Editing a nanobody against a colicin D immunity protein domain

The target is a colicin D immunity protein domain-containing protein from Enterocloster clostridioformis: MENQVLQQIADYLNGKITKEEYSIIVQEYMTLCGDDLIKRNISFYQKFMESVPDICLYYVDEPDDSDYKEREFRKNIQLIYRELMNLT

The starting binder is a nanobody of 117 residues: QVQLQESGGGLVQPGGSLRLSCAASGSTFGSRIMGWYRQAPGKQRELVAAIASGGSALYADSVKGRFTISRDNAKNTVYLQMNSLKPEDTAVYYCTAVPVRTRTRYWGQGTQVTVSS

Modelled complex:
């Protein structure tokens, strides 16, 4: 579970998926898999849920062509990625 | 409008394999995300797997290591290879797609997969 979450973030950071694709994946994934993550690693779940949904809400629009929103999304995602790796 | 056409469902013995296919038509831009959900009788529809245009995939824990999602972007088609099938995998499997420049999710009609002796 944690490994898939971290891999999806890494795929965004490495350009394999867009922030729009990542935001869709996040919403479906956490809706369906949140209970398992709560049981296995609640600190990881809490850290993710405190930040990532809001980052997607604030910086991902359709259509979206703002360089500012892309830079802010990337900056915030890099920070949370580091924090989440420390909780595994 | 996007139309999704599924194929490959059927009856299989435990331990067997099936390959599902789903082609999207009516879209001129392709899809950001394609994927598979399933619904067993009396249960909520659940994510099985999803794949982004670049090949990044997400799996439900219950199918990880047994199922493989893939896509052919030129054909706007998604596939689900299902190996080591269990009775618990019995469900109607629905193809989904989210086209580019929209957040609208489209659904196929569903294909029955039955895993039974």
């Amino acid at each position: 579970m944690e490994n898939q979450v971290l891999q999806q973030i890494a795929d965004y950071l490495n350009g394999k998926i867009t922030k729009e694709e990542y935001s869709i994946i996040v919403q479906e994934y956490m809706t369906l898999c949140g209970d398992d993550l709560i049981k296995r690693n609640i600190s990881f779940y809490q850290k993710f849920m405190e930040s990532v949904p809001d980052i997607c809400l604030y910086y991902v629009d359709e259509p979206d062509d703002s360089d500012y929103k892309e830079r802010e999304f990337r900056k915030n995602i890099q920070l949370i990625y580091r924090e989440l790796m420390n909780l595994t | 409008q996007v139309q999704l056409q599924e194929s490959g469902g059927g009856l299989v013995q435990p331990g067997g394999s099936l390959r599902l296919s789903c082609a999207a038509s009516g879209s001129t831009f392709g899809s950001r995300i394609m994927g598979w959900y399933r619904q067993a009788p009396g249960k909520q529809r659940e994510l099985v797997a999803a794949i982004a245009s670049g090949g990044s995939a997400l799996y439900a824990d219950s199918v990880k290591g047994r199922f493989t999602i893939s896509r052919d972007n030129a054909k706007n088609t998604v596939y689900l290879q299902m190996n080591s099938l269990k009775p618990e995998d019995t469900a109607v499997y629905y193809c989904t797609a989210v086209p580019v420049r929209t957040r609208t999710r489209y659904w196929g009609q569903g294909t029955q997969v039955t895993v039974s002796s």

The site is mostly helical. On the target, Ile17, Ile24, Ile25, Tyr29 and Leu32 offer nonpolar surface among polar Gln4 and Gln8 and acidic Asp11, Glu21 and Glu28. The nanobody meets them with its three CDR loops and part of its framework. Numbering runs sequentially along each chain, not by an antibody scheme.

All structures and changes in binding here are computed, not measured. Each variant is built on the reference, the best design so far, and compared with it. Edits are always to the binder.

Y59D+R103P leaves predicted binding about level, and the starting design stays the reference. Binder Tyr59 in CDR2 had a backbone hydrogen bond to target Gln4, which aspartate does not keep. In CDR3, Arg103 lay against target Glu62, whereas proline only grazes target Gln27. The nanobody docks differently, so the tie says little about either position in the original arrangement.

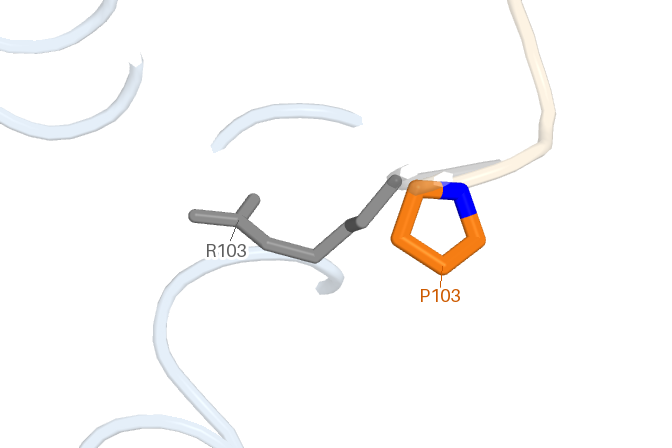
R103P with the old binder overlaid on the new pose, the old side chain gray and the new one orange; target residues, blue in these close-ups, are too distant to appear. Each close-up shows one of several predicted models, with close polar atoms joined by dashes; only those that persist from model to model count as bonds in the text.

T102D is predicted to impair binding. The CDR3 threonine only brushed target Glu62, and with aspartate there is no reliable docked structure. Repulsion between the acids is a possible cause.

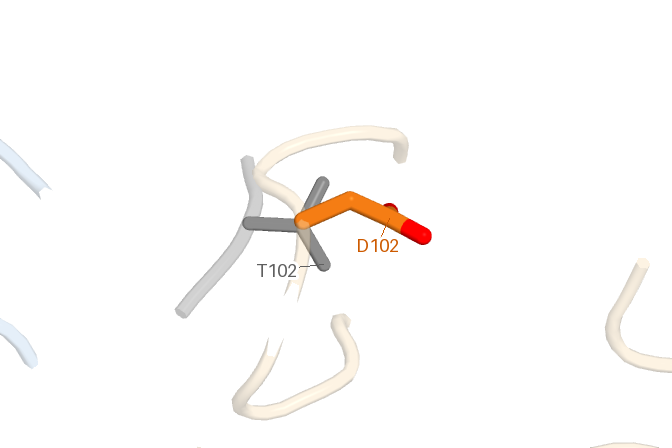
T102D, with no target residue near enough to draw.

With P99D, computed binding goes up sharply, and this variant becomes the reference. Neither residue at this CDR3 position holds a steady contact with the target. Next door, however, binder Val100 now settles against target Glu20, Glu21 and Ile24. Binder Arg32 gives up target Glu20 and its salt bridge to Glu62, and binder Ile33 leaves target Ile25. Removing proline's rigid ring may let the loop bring Val100 into place.

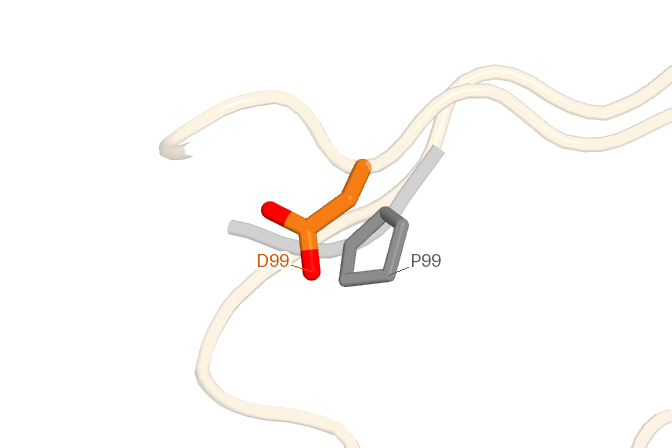
P99D, with no target residue within drawing range.

I33V+S53K comes out far behind in the prediction. In CDR1, Ile33 rested on target Glu21 and Ile24, while valine meets Ile24 and Gln27 in a different pose. In CDR2, Ser53 loses its hydrogen bond to target Glu21, and lysine finds no lasting partner despite the acids nearby. The variant cannot separate the two effects.

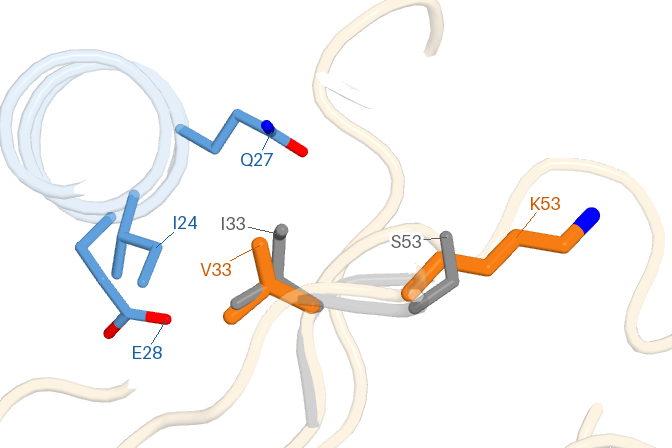
I33V+S53K near target Ile24, Gln27 and Glu28, with the old binder overlaid on the new pose.

Y59H+V100I makes the modelled interaction much weaker. Histidine loses the backbone bond to target Gln4, and isoleucine leaves the valine's patch for target Gln27 and Pro53. As the nanobody shifts, its Ala57 loses a backbone bond to target Gln8, and its Arg103 loses target Ile24 and Asp61. Either edit could have started the slide.

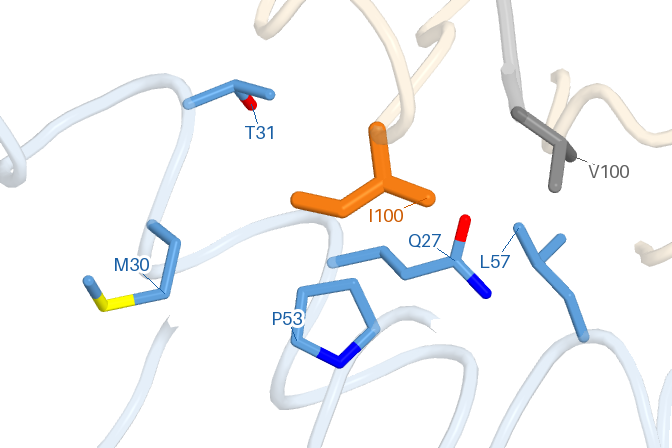
V100I near target Gln27, Thr31 and Pro53, with the old binder overlaid on the new pose.

G30S+R32Y is predicted to improve binding, and both edits are carried forward. Neither CDR1 position touches the target consistently, before or after, so the contacts do not explain the gain.

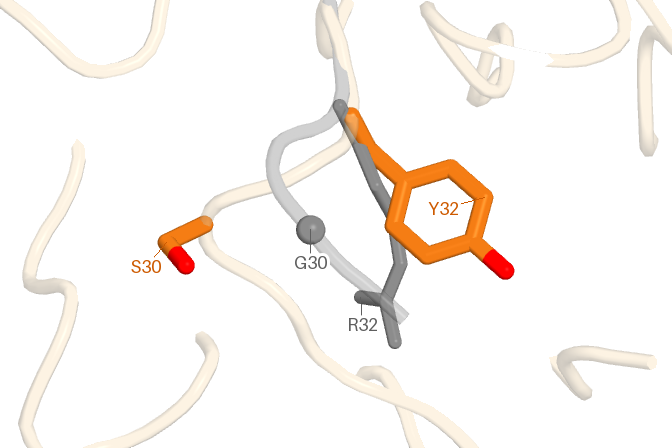
G30S+R32Y with the old binder overlaid on the new pose and no target residue close enough to show.

Computed binding goes down with A52V+R103K. In CDR2, valine presses on target Glu21 and Ile25, which alanine only skimmed, but neighboring binder Ser53 loses its hydrogen bond to Glu21. Lysine keeps Arg103's salt bridge to target Asp61 without its hydrogen bond to target Ser23 or its packing on Ile24. The binder's own Asp61 gains bonds to target Met1 and Arg40, evidently too little to compensate.

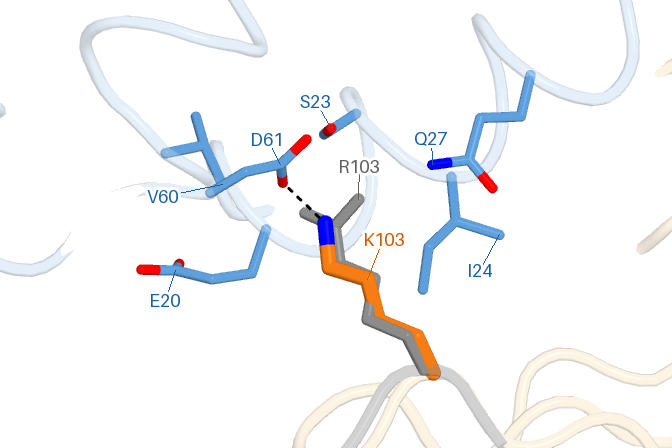
R103K beside target Ser23, Ile24 and Asp61.

V98L+R105Y, both in CDR3, comes out behind in the prediction. Leucine sits on target Ile24 just as valine did. Tyrosine replaces Arg105's salt bridge to target Glu28 with a hydrogen bond. Losing the charge pair is a plausible cost, though the bulkier leucine may contribute.

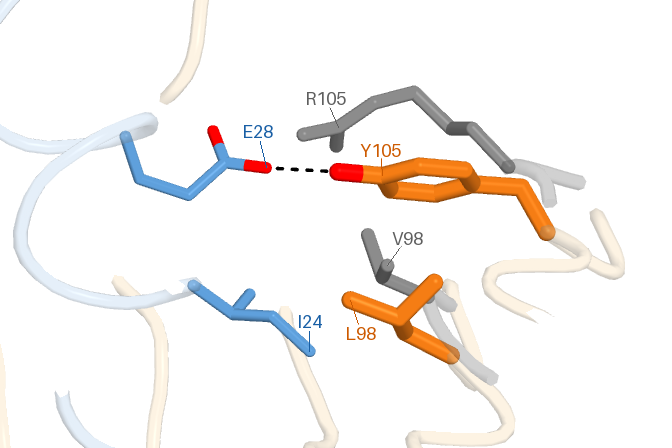
V98L+R105Y beside target Ile24 and Glu28.

The modelled interaction gets weaker with S56T+L58I in CDR2. Threonine still lies against target Asp11 and Ile17 but lacks the serine's hydrogen bond to Asp11. Leu58 spanned target Gln4, Glu28, Tyr29 and Leu32, whereas isoleucine keeps Tyr29 and turns toward Gln8 and Ile25. Both new residues branch close to the backbone, which may suit this spot poorly.

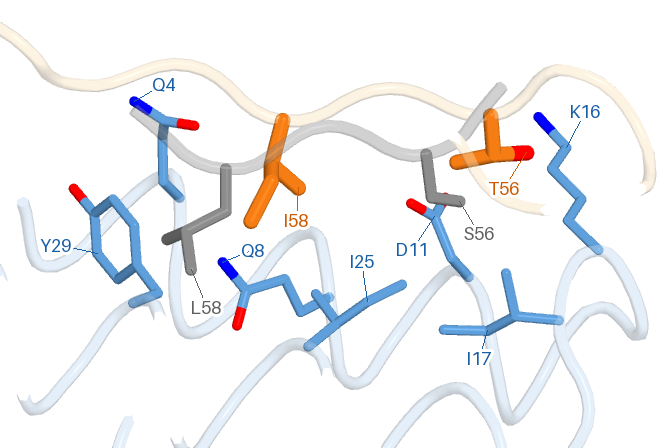
S56T+L58I among target Gln8, Asp11, Ile17, Ile25 and Tyr29.

Y59E sends computed binding steeply down. The backbone bond to target Gln4 survives, but adjacent binder Leu58 lets go of target Glu28 and Leu32. New contacts from binder Ile33 to target Ile25, and from binder Asp61 to target Met1 and Tyr29, do not make up for it. Tyrosine may help position Leu58 in this pose; the earlier tie with aspartate at 59 involved another pose and a second edit.

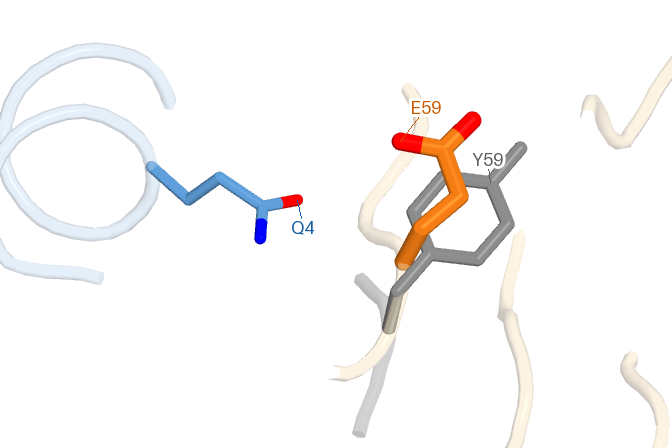
Y59E beside target Gln4.

S30N+R103G is predicted to impair binding. Binder position 30 stays clear of the target, while glycine gives up all of Arg103's hold on target Ser23, Ile24 and Asp61. That loss is the likelier cause, and it comes despite binder Ile33 picking up target Ile25.

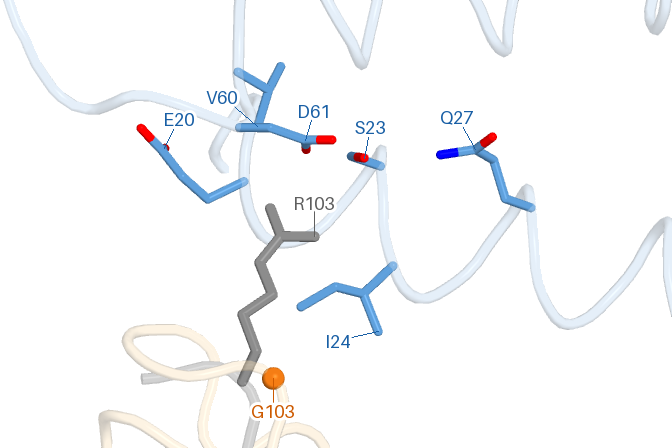
R103G near target Ser23, Ile24 and Asp61.

G54V+L58A falls far behind in the prediction. Like glycine, valine at CDR2 position 54 hardly reaches target Lys16. Alanine is too short to cover Leu58's patch and only brushes target Gln4, Gln8 and Ile25. The pose moves, parting binder Ala57 from target Gln8 and binder Val100 from target Glu21. The missing leucine bulk is probably a large part of the cost.

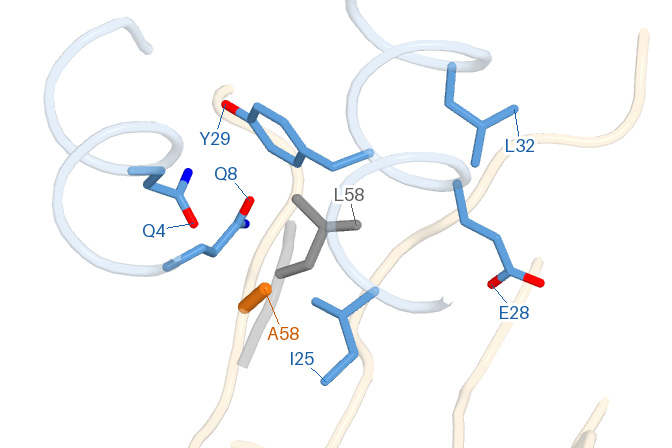
L58A facing target Gln4, Glu28, Tyr29 and Leu32.

With I33L+L58R, the modelled interaction is far weaker. No dependable pose emerges, so there are no new contacts to read. A long, charged arginine may fit badly where leucine met target Tyr29 and Leu32, but the reshaped side chain at binder position 33 could also matter.

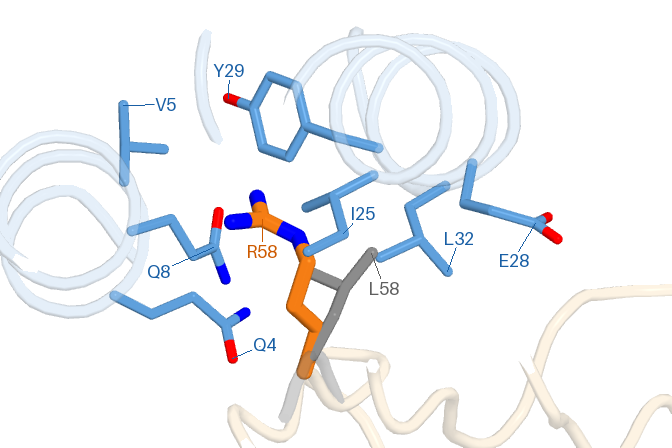
L58R overlaid on the earlier design's pose, near target Gln4, Ile25, Tyr29 and Leu32.

S53K+Y59T lowers computed binding greatly. Lysine again fails to replace the serine's hydrogen bond, only grazing target Glu21, while threonine keeps the backbone bond to target Gln4. Opposite charge seems a poor substitute for a short, well-placed hydroxyl, although losing the tyrosine could account for the drop too.

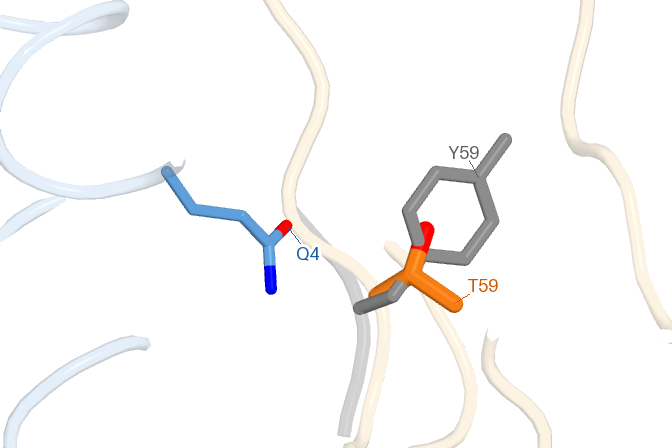
Y59T next to target Gln4.

I33S comes out behind in the prediction. Serine keeps contact with target Ile24 but no longer covers Glu21, and binding is predicted to suffer even though binder Asp61 gains a salt bridge to target Arg40 and binder Lys64 meets target Gln4. This suggests that position 33 needs some nonpolar bulk.

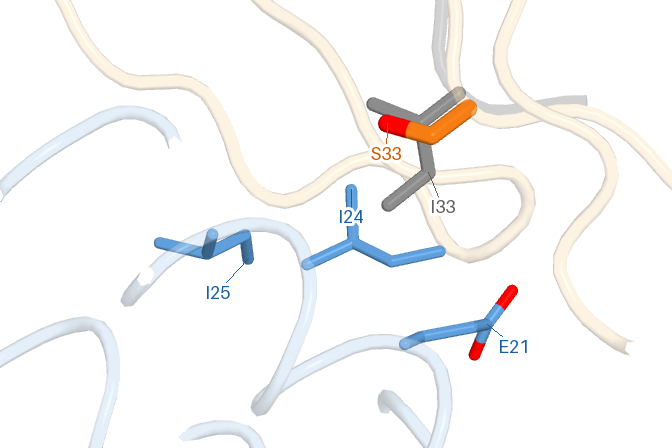
I33S facing target Glu21, Ile24 and Ile25.

G54Y+R103N is predicted to impair binding severely. In a shifted pose, tyrosine lands on target Glu28, and asparagine lies by target Gln7, away from the arginine's partners. Binder Leu47, Ala57 and Leu58 lose target Leu32, Gln8 and Glu28, respectively. Either the added ring or the missing arginine might drive the move.

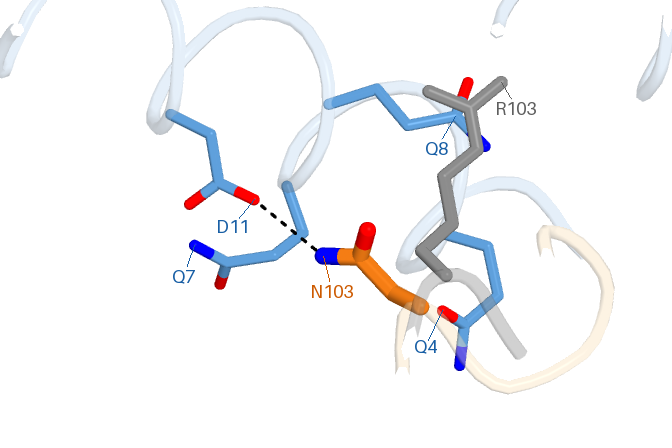
R103N near target Gln4, Gln7, Gln8 and Asp11, with the old binder overlaid on the new pose.

S56D makes the modelled interaction much weaker. The serine hydrogen-bonded to target Asp11 and nestled against Ile17, and with aspartate the docking becomes uncertain. Placing a carboxylate against another carboxylate is the likely problem.

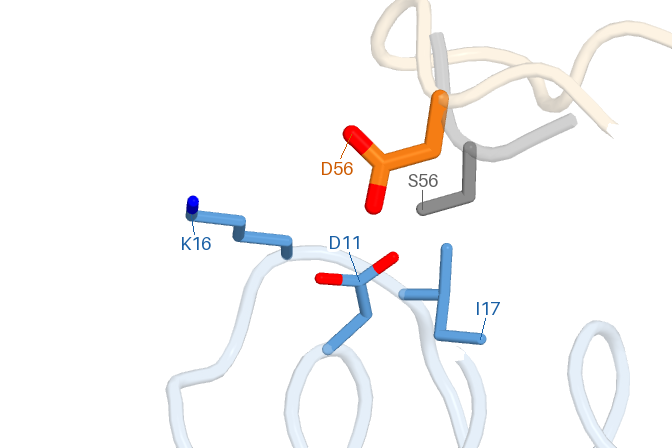
S56D beside target Asp11, Lys16 and Ile17.

Computed binding goes up with I33V+A57S, which becomes the reference. Valine keeps the packing on target Glu21 and Ile24, and serine keeps the backbone bond to target Gln8. Binder Ala52 now packs against target Glu21, and binder Ser53 adds a backbone hydrogen bond to it. CDR2 seems to sit more snugly, though neither edit can be credited alone. Valine's presence here also hints that lysine was the trouble in I33V+S53K.

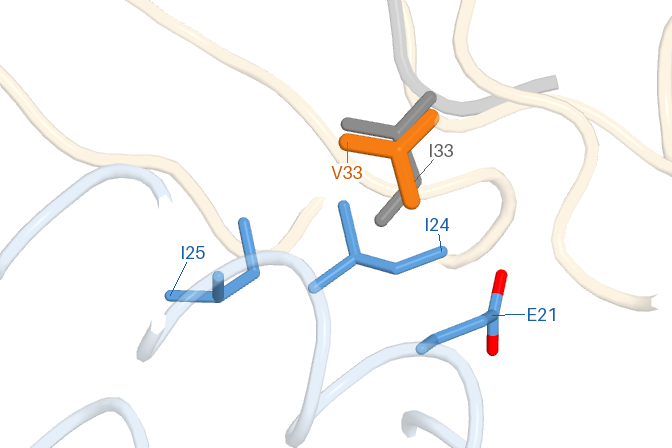
I33V facing target Glu21, Ile24 and Ile25.

The best design overall carries G30S+R32Y+I33V+A57S+P99D. Its predicted binding is far better than that of the start, and its modelled interface is confident: QVQLQESGGGLVQPGGSLRLSCAASGSTFSSYVMGWYRQAPGKQRELVAAIASGGSSLYADSVKGRFTISRDNAKNTVYLQMNSLKPEDTAVYYCTAVDVRTRTRYWGQGTQVTVSS

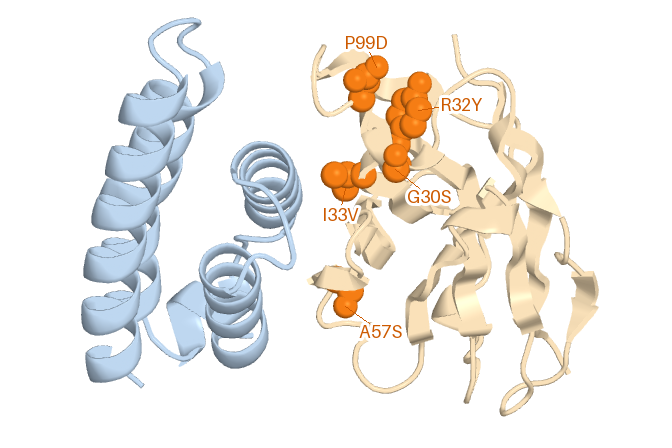
The final complex, with the target pale blue, the binder pale orange and side chains that differ from the start as orange spheres.

For this target, the predictions favor compact nonpolar side chains around its Ile24, supplied by binder Val33, Val98 and Val100, with aspartate instead of proline at 99. They favor leucine at binder position 58 against target Tyr29 and Leu32, with tyrosine beside it at 59. In the framework, binder Tyr37 and Leu47 meet target Glu28 and Leu32, and binder Asp61 pairs with target Arg40, though none was edited.

The target's acids appear to want different partners: small serines at binder positions 53 and 56 for Glu21 and Asp11, and arginines at 103 and 105 for Asp61 and Glu28. Backbone bonds from binder 57 and 59 to target Gln8 and Gln4 complete the fit. The predictions argue against acids at binder positions 56, 102 and, in this pose, 59, and against serine at 33. Less certainly, because the edits came in pairs, they disfavor lysine at 53 and replacing Leu58 or the final design's CDR3 arginines at 103 and 105.